Scientist: How can a nanobody cover small hydrophobic side chains on a helical surface while accommodating the acidic and basic ones beside them? The target is a putative archaeal PIN-family toxin from a toxin-antitoxin system.

Target: MRVVVDTNVLISALVGHGKPRRLLTELLERHQIVSSPQMLAEFVEVMSREKFAEVGRSRLASFLSILVRRATIVSVKHTRRVIAQDPEDDMVLSTALKASASCIVSGDEHLLGLKSFRGVKIVTVEEMLETLGPRTAAS

Starting nanobody: QLQLVESGGGLVQAGGSLRLSCTASGSTRMMGWFRQGPGKEREFVAVISVKRGKEYYVDSVKGRFTISRDNAKNTLYLQMNSLKSEDTAVYYCAAVSRGLDGYFYWGKGTRVTVSS

A model of the two together, with the target as the first chain:
Amino acid sequence: MRVVVDTNVLISALVGHGKPRRLLTELLERHQIVSSPQMLAEFVEVMSREKFAEVGRSRLASFLSILVRRATIVSVKHTRRVIAQDPEDDMVLSTALKASASCIVSGDEHLLGLKSFRGVKIVTVEEMLETLGPRTAAS
Amino acid sequence: QLQLVESGGGLVQAGGSLRLSCTASGSTRMMGWFRQGPGKEREFVAVISVKRGKEYYVDSVKGRFTISRDNAKNTLYLQMNSLKSEDTAVYYCAAVSRGLDGYFYWGKGTRVTVSS
């Protein structure tokens, strides 16, 4: 499936060892991550901040190489306004629509409050992991 | 709307060095270098954060290439040392403008050929 991953989820996956990292690994191995130039630029700038763990920053180069090579990068024209008060959320939604993504994975309460948008599901890391499930999941 | 002008490509012997330049016509939030080898897809080489100057490289060039930026001139550089035949490619400057649009702007590319 095609999945947009919010910037904060990507950061959590790079700096930690929990569920966000497990999800990112599964998405890179078996699914298609979708992004846009503006989301990629935001990700690089946020990861440059001094407060992020050195381990996370050392992994940034490897992840960025994989993301650029394997992810679908879609160009988004700024001709659509979805949520006027949050341009970053508008970019995430516009990216998902342009690329026909199935899901957005986010921890942002504004995005999660929508639950879905034009057929794109907006889910937490935990909800996405449950959707992807182990192979023994009942049919 | 954003214009990118590249220079510095050429023919160089393996083990040699080359410096690429890219001048942007306006403000950017991200600049970087990509390359496309013969019969291959375009791949990431390096990016630098505009605000903090932090550098990120693909593993195959780490330690050999250095990305840098002159903020006053809106100019991006790539210093390429210890060049190998697998570095042969057209090198593209890429940028994202500071505006709300969602485009990468691409230069026309500059060819680098590494002979053995």
């Amino acid at each position: 499936m095609r999945v947009v991953v919010d910037t904060n989820v990507l950061i959590s996956a790079l700096v930690g060892h929990g569920k966000p990292r497990r999800l990112l690994t599964e998405l890179l191995e078996r699914h298609q991550i979708v992004s846009s130039p503006q989301m990629l630029a935001e990700f690089v700038e946020v990861m440059s901040r001094e407060k992020f763990a050195e381990v996370g920053r050392s992994r940034l180069a490897s992840f960025l190489s994989i993301l650029v090579r394997r992810a679908t990068i879609v160009s988004v024209k700024h001709t659509r306004r979805v949520i006027a008060q949050d341009p970053e959320d508008d970019m995430v939604l516009s990216t998902a629509l342009k690329a026909s993504a199935s899901c957005i994975v986010s921890g942002d309460e504004h995005l999660l409050g929508l639950k879905s948008f034009r057929g794109v599901k907006i889910v937490t890391v935990e909800e996405m992991l449950e959707t992807l499930g182990p192979r023994t999941a009942a049919s | 709307q954003l214009q990118l002008v590249e220079s510095g490509g050429g023919l160089v012997q393996a083990g040699g060095s080359l410096r690429l330049s890219c001048t942007a016509s306006g403000s950017t939030r991200m600049m970087g270098w990509f390359r496309q080898g013969p019969g291959k897809e375009r791949e990431f080489v390096a990016v630098i954060s505009v605000k903090r100057g932090k550098e990120y490289y693909v593993d195959s060039v780490k330690g050999r290439f250095t990305i840098s930026r002159d903020n006053a001139k809106n100019t991006l550089y790539l210093q390429m040392n210890s060049l190998k035949s697998e570095d042969t490619a057209v090198y593209y400057c890429a940028a994202v403008s500071r505006g709300l649009d969602g485009y990468f702007y691409w230069g026309k590319g500059t060819r680098v050929t590494v002979s053995s």

Colleague: Every structure and binding outcome here is predicted, not measured. Numbering runs sequentially along each chain, without an antibody scheme. Initially, binder Met30 in CDR1 covers target Ala41 and Val44. CDR2 meets target Glu45, Ser48 and Arg49, while CDR3 reaches target Pro37 and the loop around Val76.

Scientist: What does changing binder tyrosine 56 to arginine do?

Colleague: It is expected to hurt. Tyr56, at the edge of CDR2, rests against target Val44 and Leu60, and the variant cannot be placed reliably. A charge probably suits those nonpolar neighbours poorly. The starting design remains the current lead.

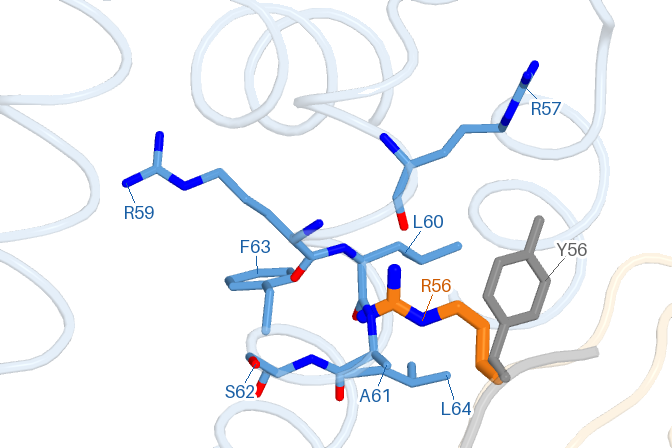
Tyrosine 56 (gray) to arginine (orange), overlaid on the earlier pose near target Leu60 and Ala61 (blue). In every panel, a dashed line is a polar contact in that particular model; the text goes by what most predictions agree on, which may be fewer bonds.

Scientist: And arginine 52 to tyrosine?

Colleague: Predicted affinity is far higher, making this the current lead. Binder Arg52 lies close to target Arg49, so removing its charge probably relieves repulsion. Tyrosine still touches target Ser48 and Arg49 and adds Glu45. Binder Arg29 also gains a salt bridge to target Glu45 and a hydrogen bond to Gln38.

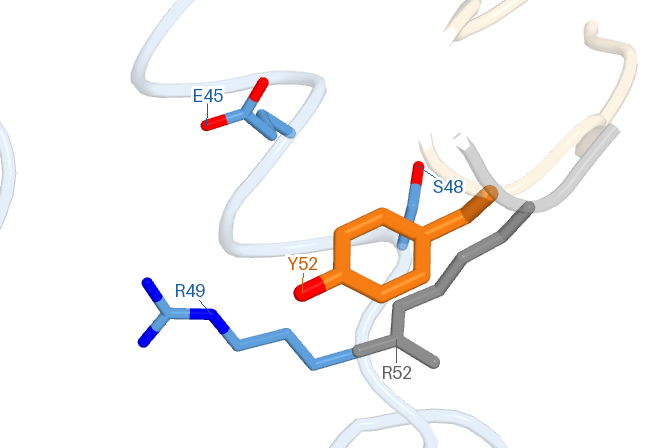
Arginine 52 to tyrosine, beside target Glu45, Ser48 and Arg49.

Scientist: What about methionine 30 to threonine, tyrosine 52 to glutamate, tyrosine 56 to phenylalanine and valine 96 to tryptophan?

Colleague: That scores far below the current lead, with no dependable placement. Glutamate might repel target Glu45, and phenylalanine lacks the hydroxyl for Tyr56's hydrogen bond to target Ser48, but no substitution is isolated.

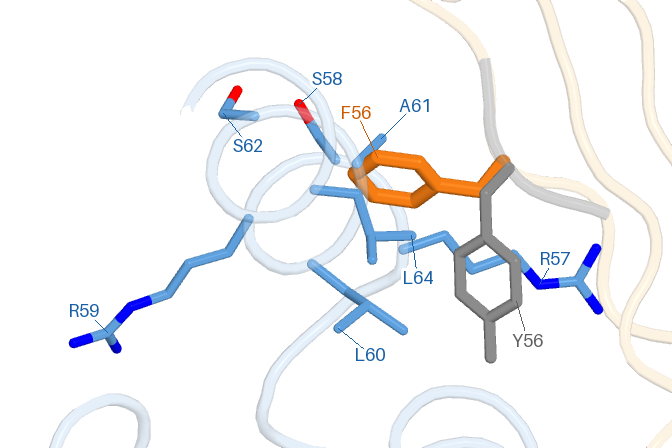
Tyrosine 56 to phenylalanine, overlaid on the earlier pose near target Arg57 and Leu60.

Scientist: Glycine 102 to proline?

Colleague: Predicted affinity is lower, so glycine stays. Proline touches target Val76 and Lys77 but loses glycine's backbone hydrogen bond with Val76. In this setting, the packing apparently fails to compensate.

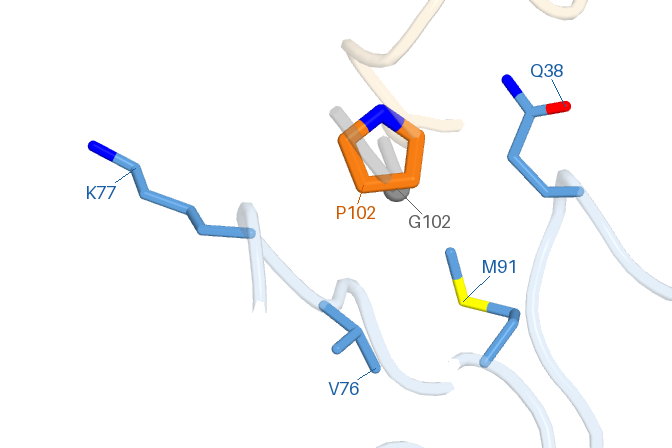
Glycine 102 to proline, near target Val76 and Lys77.

Scientist: Arginine 29 to leucine, with tyrosines 52 and 103 both to phenylalanine?

Colleague: Together they are expected to hurt greatly. Leucine forfeits salt bridges to target Glu45 and Glu88, and binder Phe103 leaves target Ser75 and Lys77. Binder Phe52 keeps tyrosine's partners, suggesting the damage lies elsewhere.

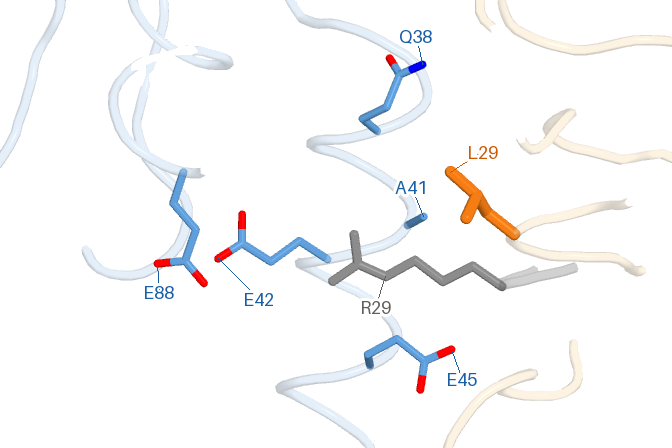
Arginine 29 to leucine, near target Gln38, Glu45 and Glu88.

Scientist: Methionine 30 to leucine, with glycine 99 and leucine 100 both to serine?

Colleague: The variant scores about level and is not kept. Leucine covers target Ala41 and Val44 as methionine does. Position 99 loses a backbone hydrogen bond to target Gln38, while position 100 only grazes the target either way.

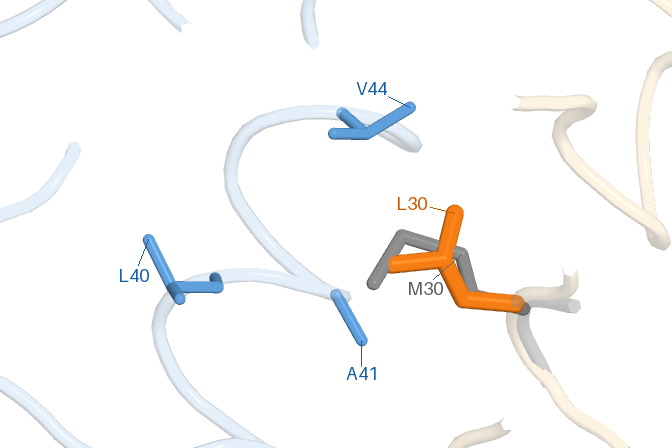
Methionine 30 to leucine, beside target Ala41 and Val44.

Scientist: How does tyrosine 52 to methionine fare?

Colleague: Predicted affinity is essentially unchanged, and tyrosine stays. Methionine reaches the same target residues, Glu45, Ser48 and Arg49, so an aromatic ring seems unnecessary.

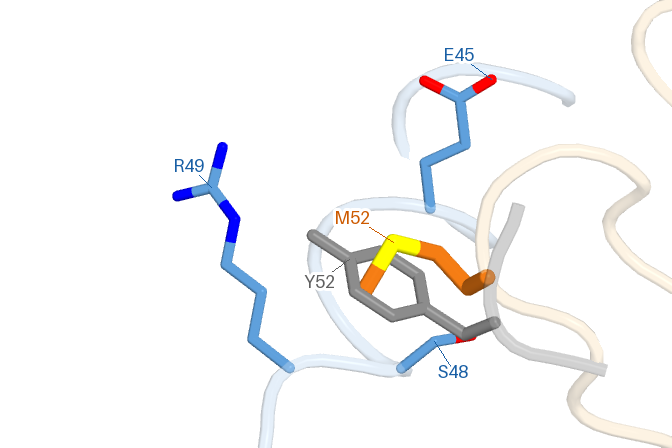
Tyrosine 52 to methionine, beside target Glu45, Ser48 and Arg49.

Scientist: Methionine 30 to leucine, serine 97 to aspartate, leucine 100 to glutamate and phenylalanine 104 to leucine?

Colleague: This roughly ties with the current lead, which stands. Position 97 loses its backbone hydrogen bond to target Gln38, and position 104 keeps target Pro37 but releases Leu40 and Ile73. Binder Asp101 newly touches target Lys77, perhaps compensating.

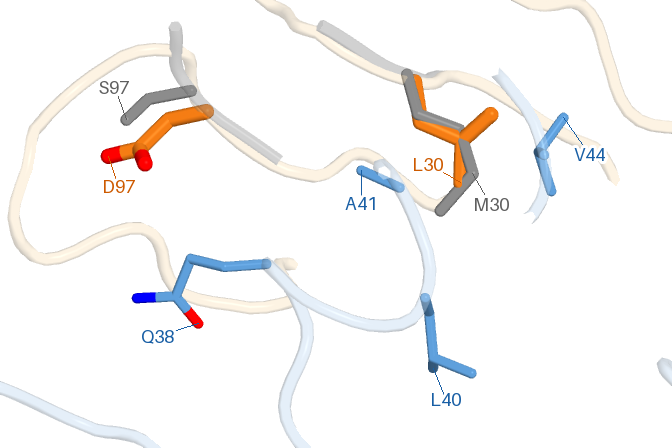
Methionine 30 to leucine and serine 97 to aspartate, near target Gln38 and Ala41.

Scientist: Tyrosine 56 to valine, serine 97 to tryptophan and glycine 102 to tyrosine?

Colleague: Predicted affinity is much lower. Valine retains target Leu60 and Ala61 but loses Val44, Arg57 and the hydrogen bond to Ser48. Tryptophan finds no lasting partner, and binder Tyr102 trades target Val76 for Gln38 and Met91. Losses in both regions may contribute.

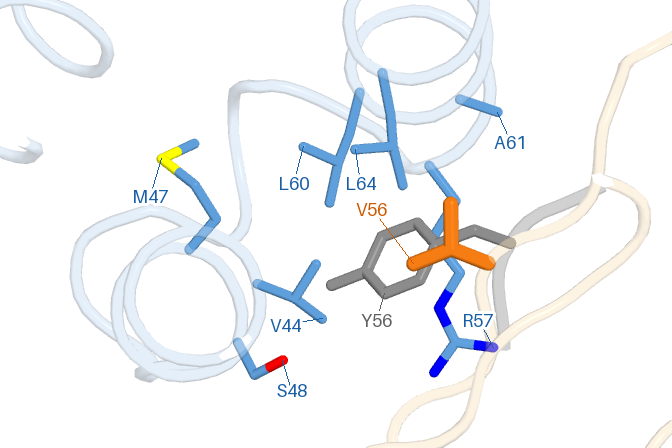
Tyrosine 56 to valine, near target Val44, Ser48 and Leu60.

Scientist: Serine 49 to histidine, tyrosine 56 to arginine and valine 96 to tyrosine?

Colleague: That combination is expected to hurt badly, and its binding arrangement is uncertain. Binder Arg56 is already unfavorable alone, and tyrosine may crowd target Pro37 and Ala41, where valine fits.

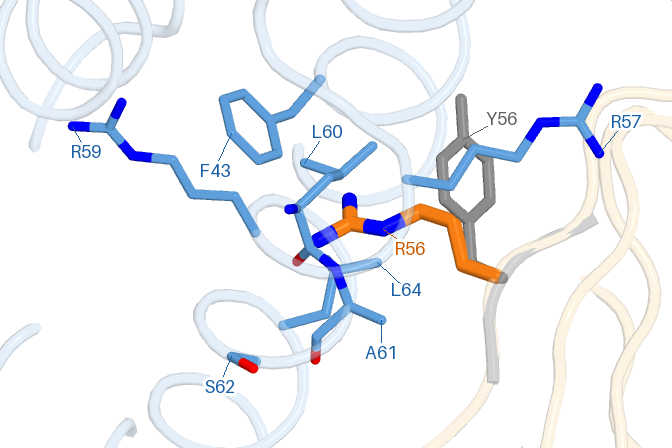
Tyrosine 56 to arginine, overlaid on the earlier pose near target Arg57 and Leu60.

Scientist: Tyrosine 52 to glutamine, tyrosine 56 to valine and valine 96 to methionine?

Colleague: It scores far below the current lead. Both tyrosines contact target Ser48, so replacing them together may strip that patch of support, but there is no reliable complex to confirm this.

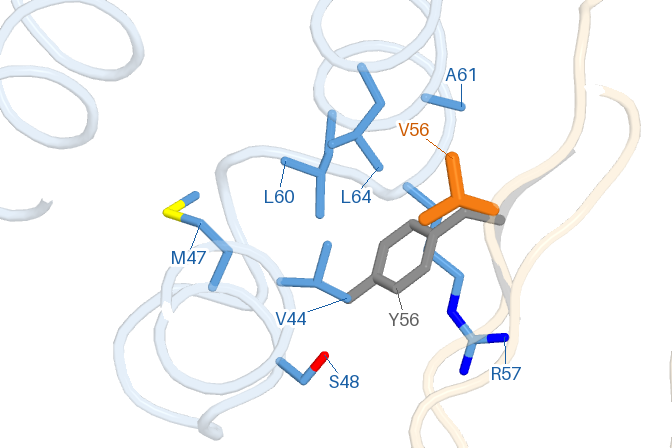
Tyrosine 56 to valine, overlaid on the earlier pose near target Val44 and Ser48.

Scientist: Serine 49 to valine, aspartate 101 to asparagine and glycine 102 to proline?

Colleague: These are expected to help, and the variant becomes the current lead. Valine sits against target Glu45 and Ser48, which serine only brushes. Asparagine hydrogen-bonds to target Thr79, while proline takes over position 101's backbone hydrogen bond to target Gln38. Since proline alone is unfavorable, its companions apparently accommodate or outweigh it.

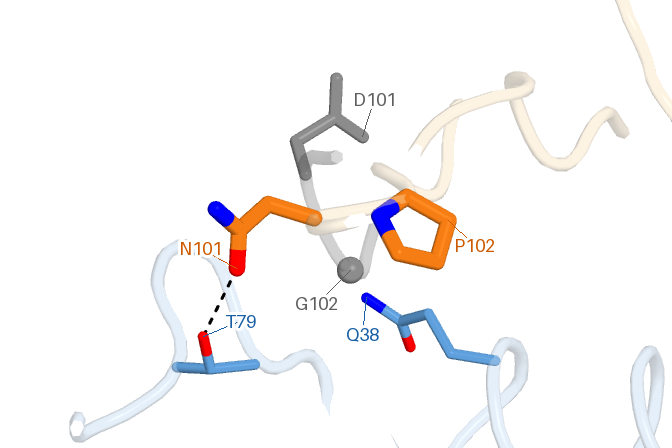
Glycine 102 to proline and aspartate 101 to asparagine near target Gln38 and Thr79, with the old binder overlaid on the new pose.

Scientist: Tyrosine 52 to asparagine, glutamate 55 to tryptophan and phenylalanine 104 to methionine?

Colleague: Predicted affinity is far lower. Asparagine hydrogen-bonds to target Ser48 but no longer covers Glu45 or Arg49. Tryptophan engages target Arg57, and methionine keeps Pro37. Binder Lys54, however, now has its charge near target Arg57. Lost packing and repulsion are both plausible causes.

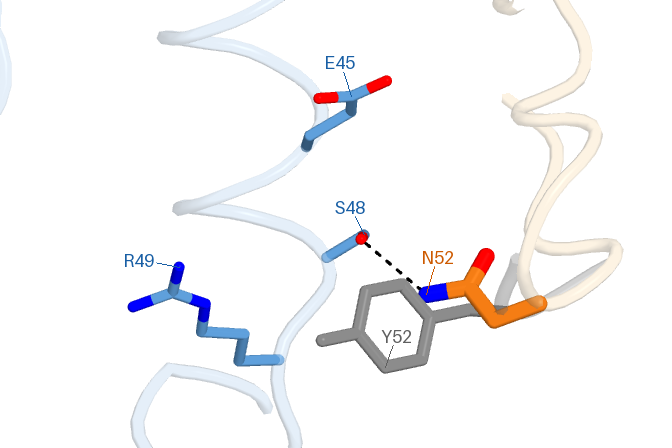
Tyrosine 52 to asparagine, beside target Glu45, Ser48 and Arg49.

Scientist: Methionine 30 to leucine, proline 102 to alanine and phenylalanine 104 to leucine?

Colleague: Little change is expected, so the current lead holds. Binder Leu30 keeps target Ala41 and Val44, alanine touches target Gln38 without the hydrogen bond, and binder Leu104 only skims target Pro37. The nanobody shifts, and a new salt bridge from its Glu41 to target Arg69 may offset the losses.

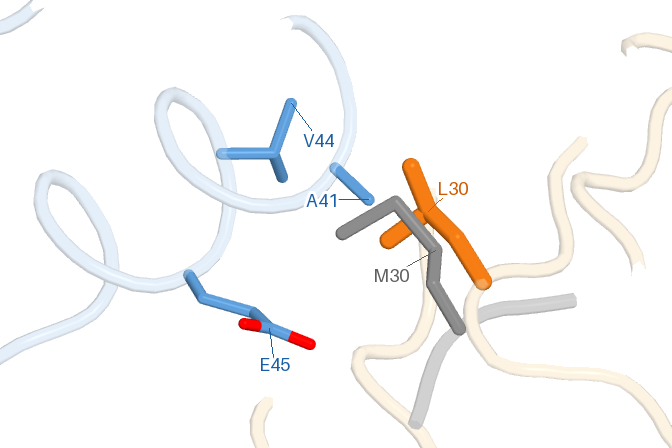
Methionine 30 to leucine, near target Ala41, Val44 and Glu45.

Scientist: Valine 49 to leucine, valine 50 to isoleucine, tyrosine 52 to arginine and serine 97 to glutamate?

Colleague: This scores far below the current lead and lacks a trustworthy placement. Restoring arginine could revive the repulsion with target Arg49, though the other substitutions may share responsibility.

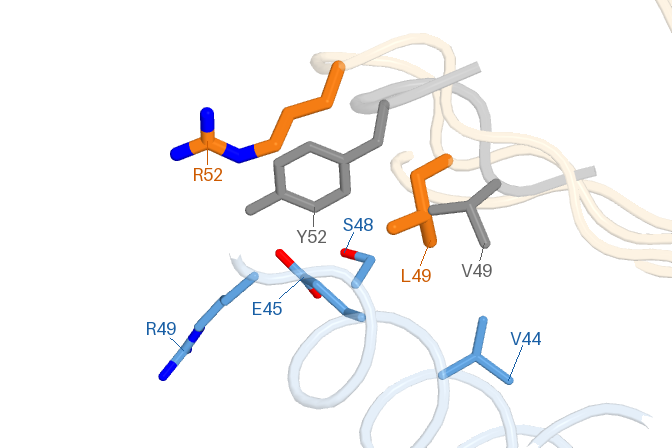
Valine 49 to leucine and tyrosine 52 to arginine, near target Glu45, Ser48 and Arg49.

Scientist: Tyrosine 56 to leucine, valine 96 to isoleucine, tyrosine 103 to glycine and phenylalanine 104 to leucine?

Colleague: The variant scores above the current lead and replaces it. The nanobody repositions, with isoleucine adding target Leu40 to Pro37 and Ala41, and binder Phe44 gaining a backbone hydrogen bond to target Ser65. Yet binder Leu56 touches only target Ser48, glycine gives up target Lys77 and His78, and binder Leu104 hardly reaches target Pro37. The contacts do not fully explain the gain.

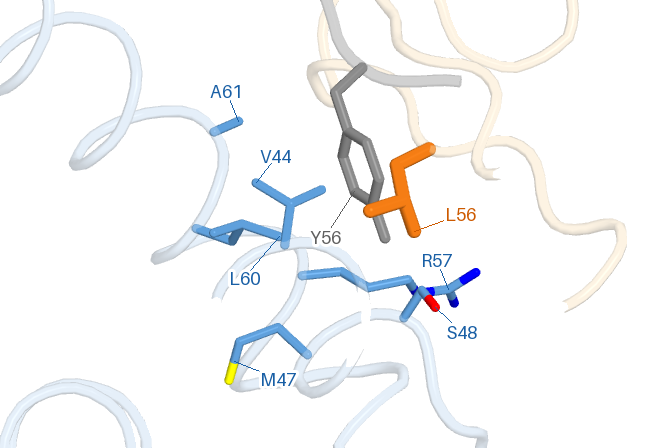
Tyrosine 56 to leucine, near target Val44, Ser48 and Leu60.

Scientist: Arginine 29 to tyrosine, methionine 30 to isoleucine, lysine 51 to asparagine and proline 102 to tyrosine?

Colleague: They are expected to hurt severely, leaving no credible arrangement. Binder Arg29, Met30 and Lys51 all meet target Glu45, so removing positive charge there may matter. So may losing proline's contacts with target Gln38 and Ser75.

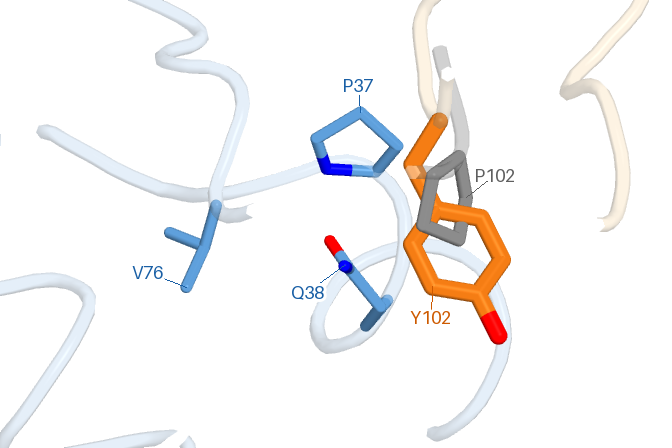
Proline 102 to tyrosine, near target Pro37, Gln38 and Val76.

Scientist: Which design is best overall?

Colleague: The one carrying Val49, Tyr52, Leu56, Ile96, Asn101, Pro102, Gly103 and Leu104. Its predicted affinity is far higher than the starting design's, and its interface is modelled with confidence.

Final nanobody: QLQLVESGGGLVQAGGSLRLSCTASGSTRMMGWFRQGPGKEREFVAVIVVKYGKELYVDSVKGRFTISRDNAKNTLYLQMNSLKSEDTAVYYCAAISRGLNPGLYWGKGTRVTVSS

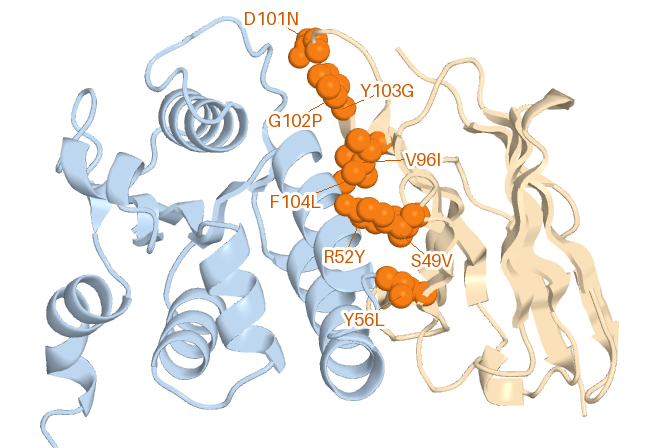
The final complex, with the target pale blue, the binder pale orange and substituted side chains as orange spheres.

Scientist: What does this target want from a binder?

Colleague: Most clearly, the predictions favor a sizeable uncharged side chain, tyrosine or methionine, at binder position 52 beside target Glu45 and Arg49. They also favor keeping binder Arg29 paired with target Glu45, and methionine or leucine at binder position 30 over target Ala41 and Val44.

Combinations support binder Val49 and tyrosine or leucine at 56 against target Ser48, valine or isoleucine at 96 against target Pro37, and binder Asn101 and Pro102 bonding to target Ser75. The binder's framework Phe34 and Phe44 cover target Val68 and Leu64, though neither is varied.

The predictions argue against arginine at binder positions 52 or 56, and against introducing Pro102 alone. Smaller polar residues at 52, valine at 56 and bulky residues at 96 also look risky, although they appear only alongside other substitutions.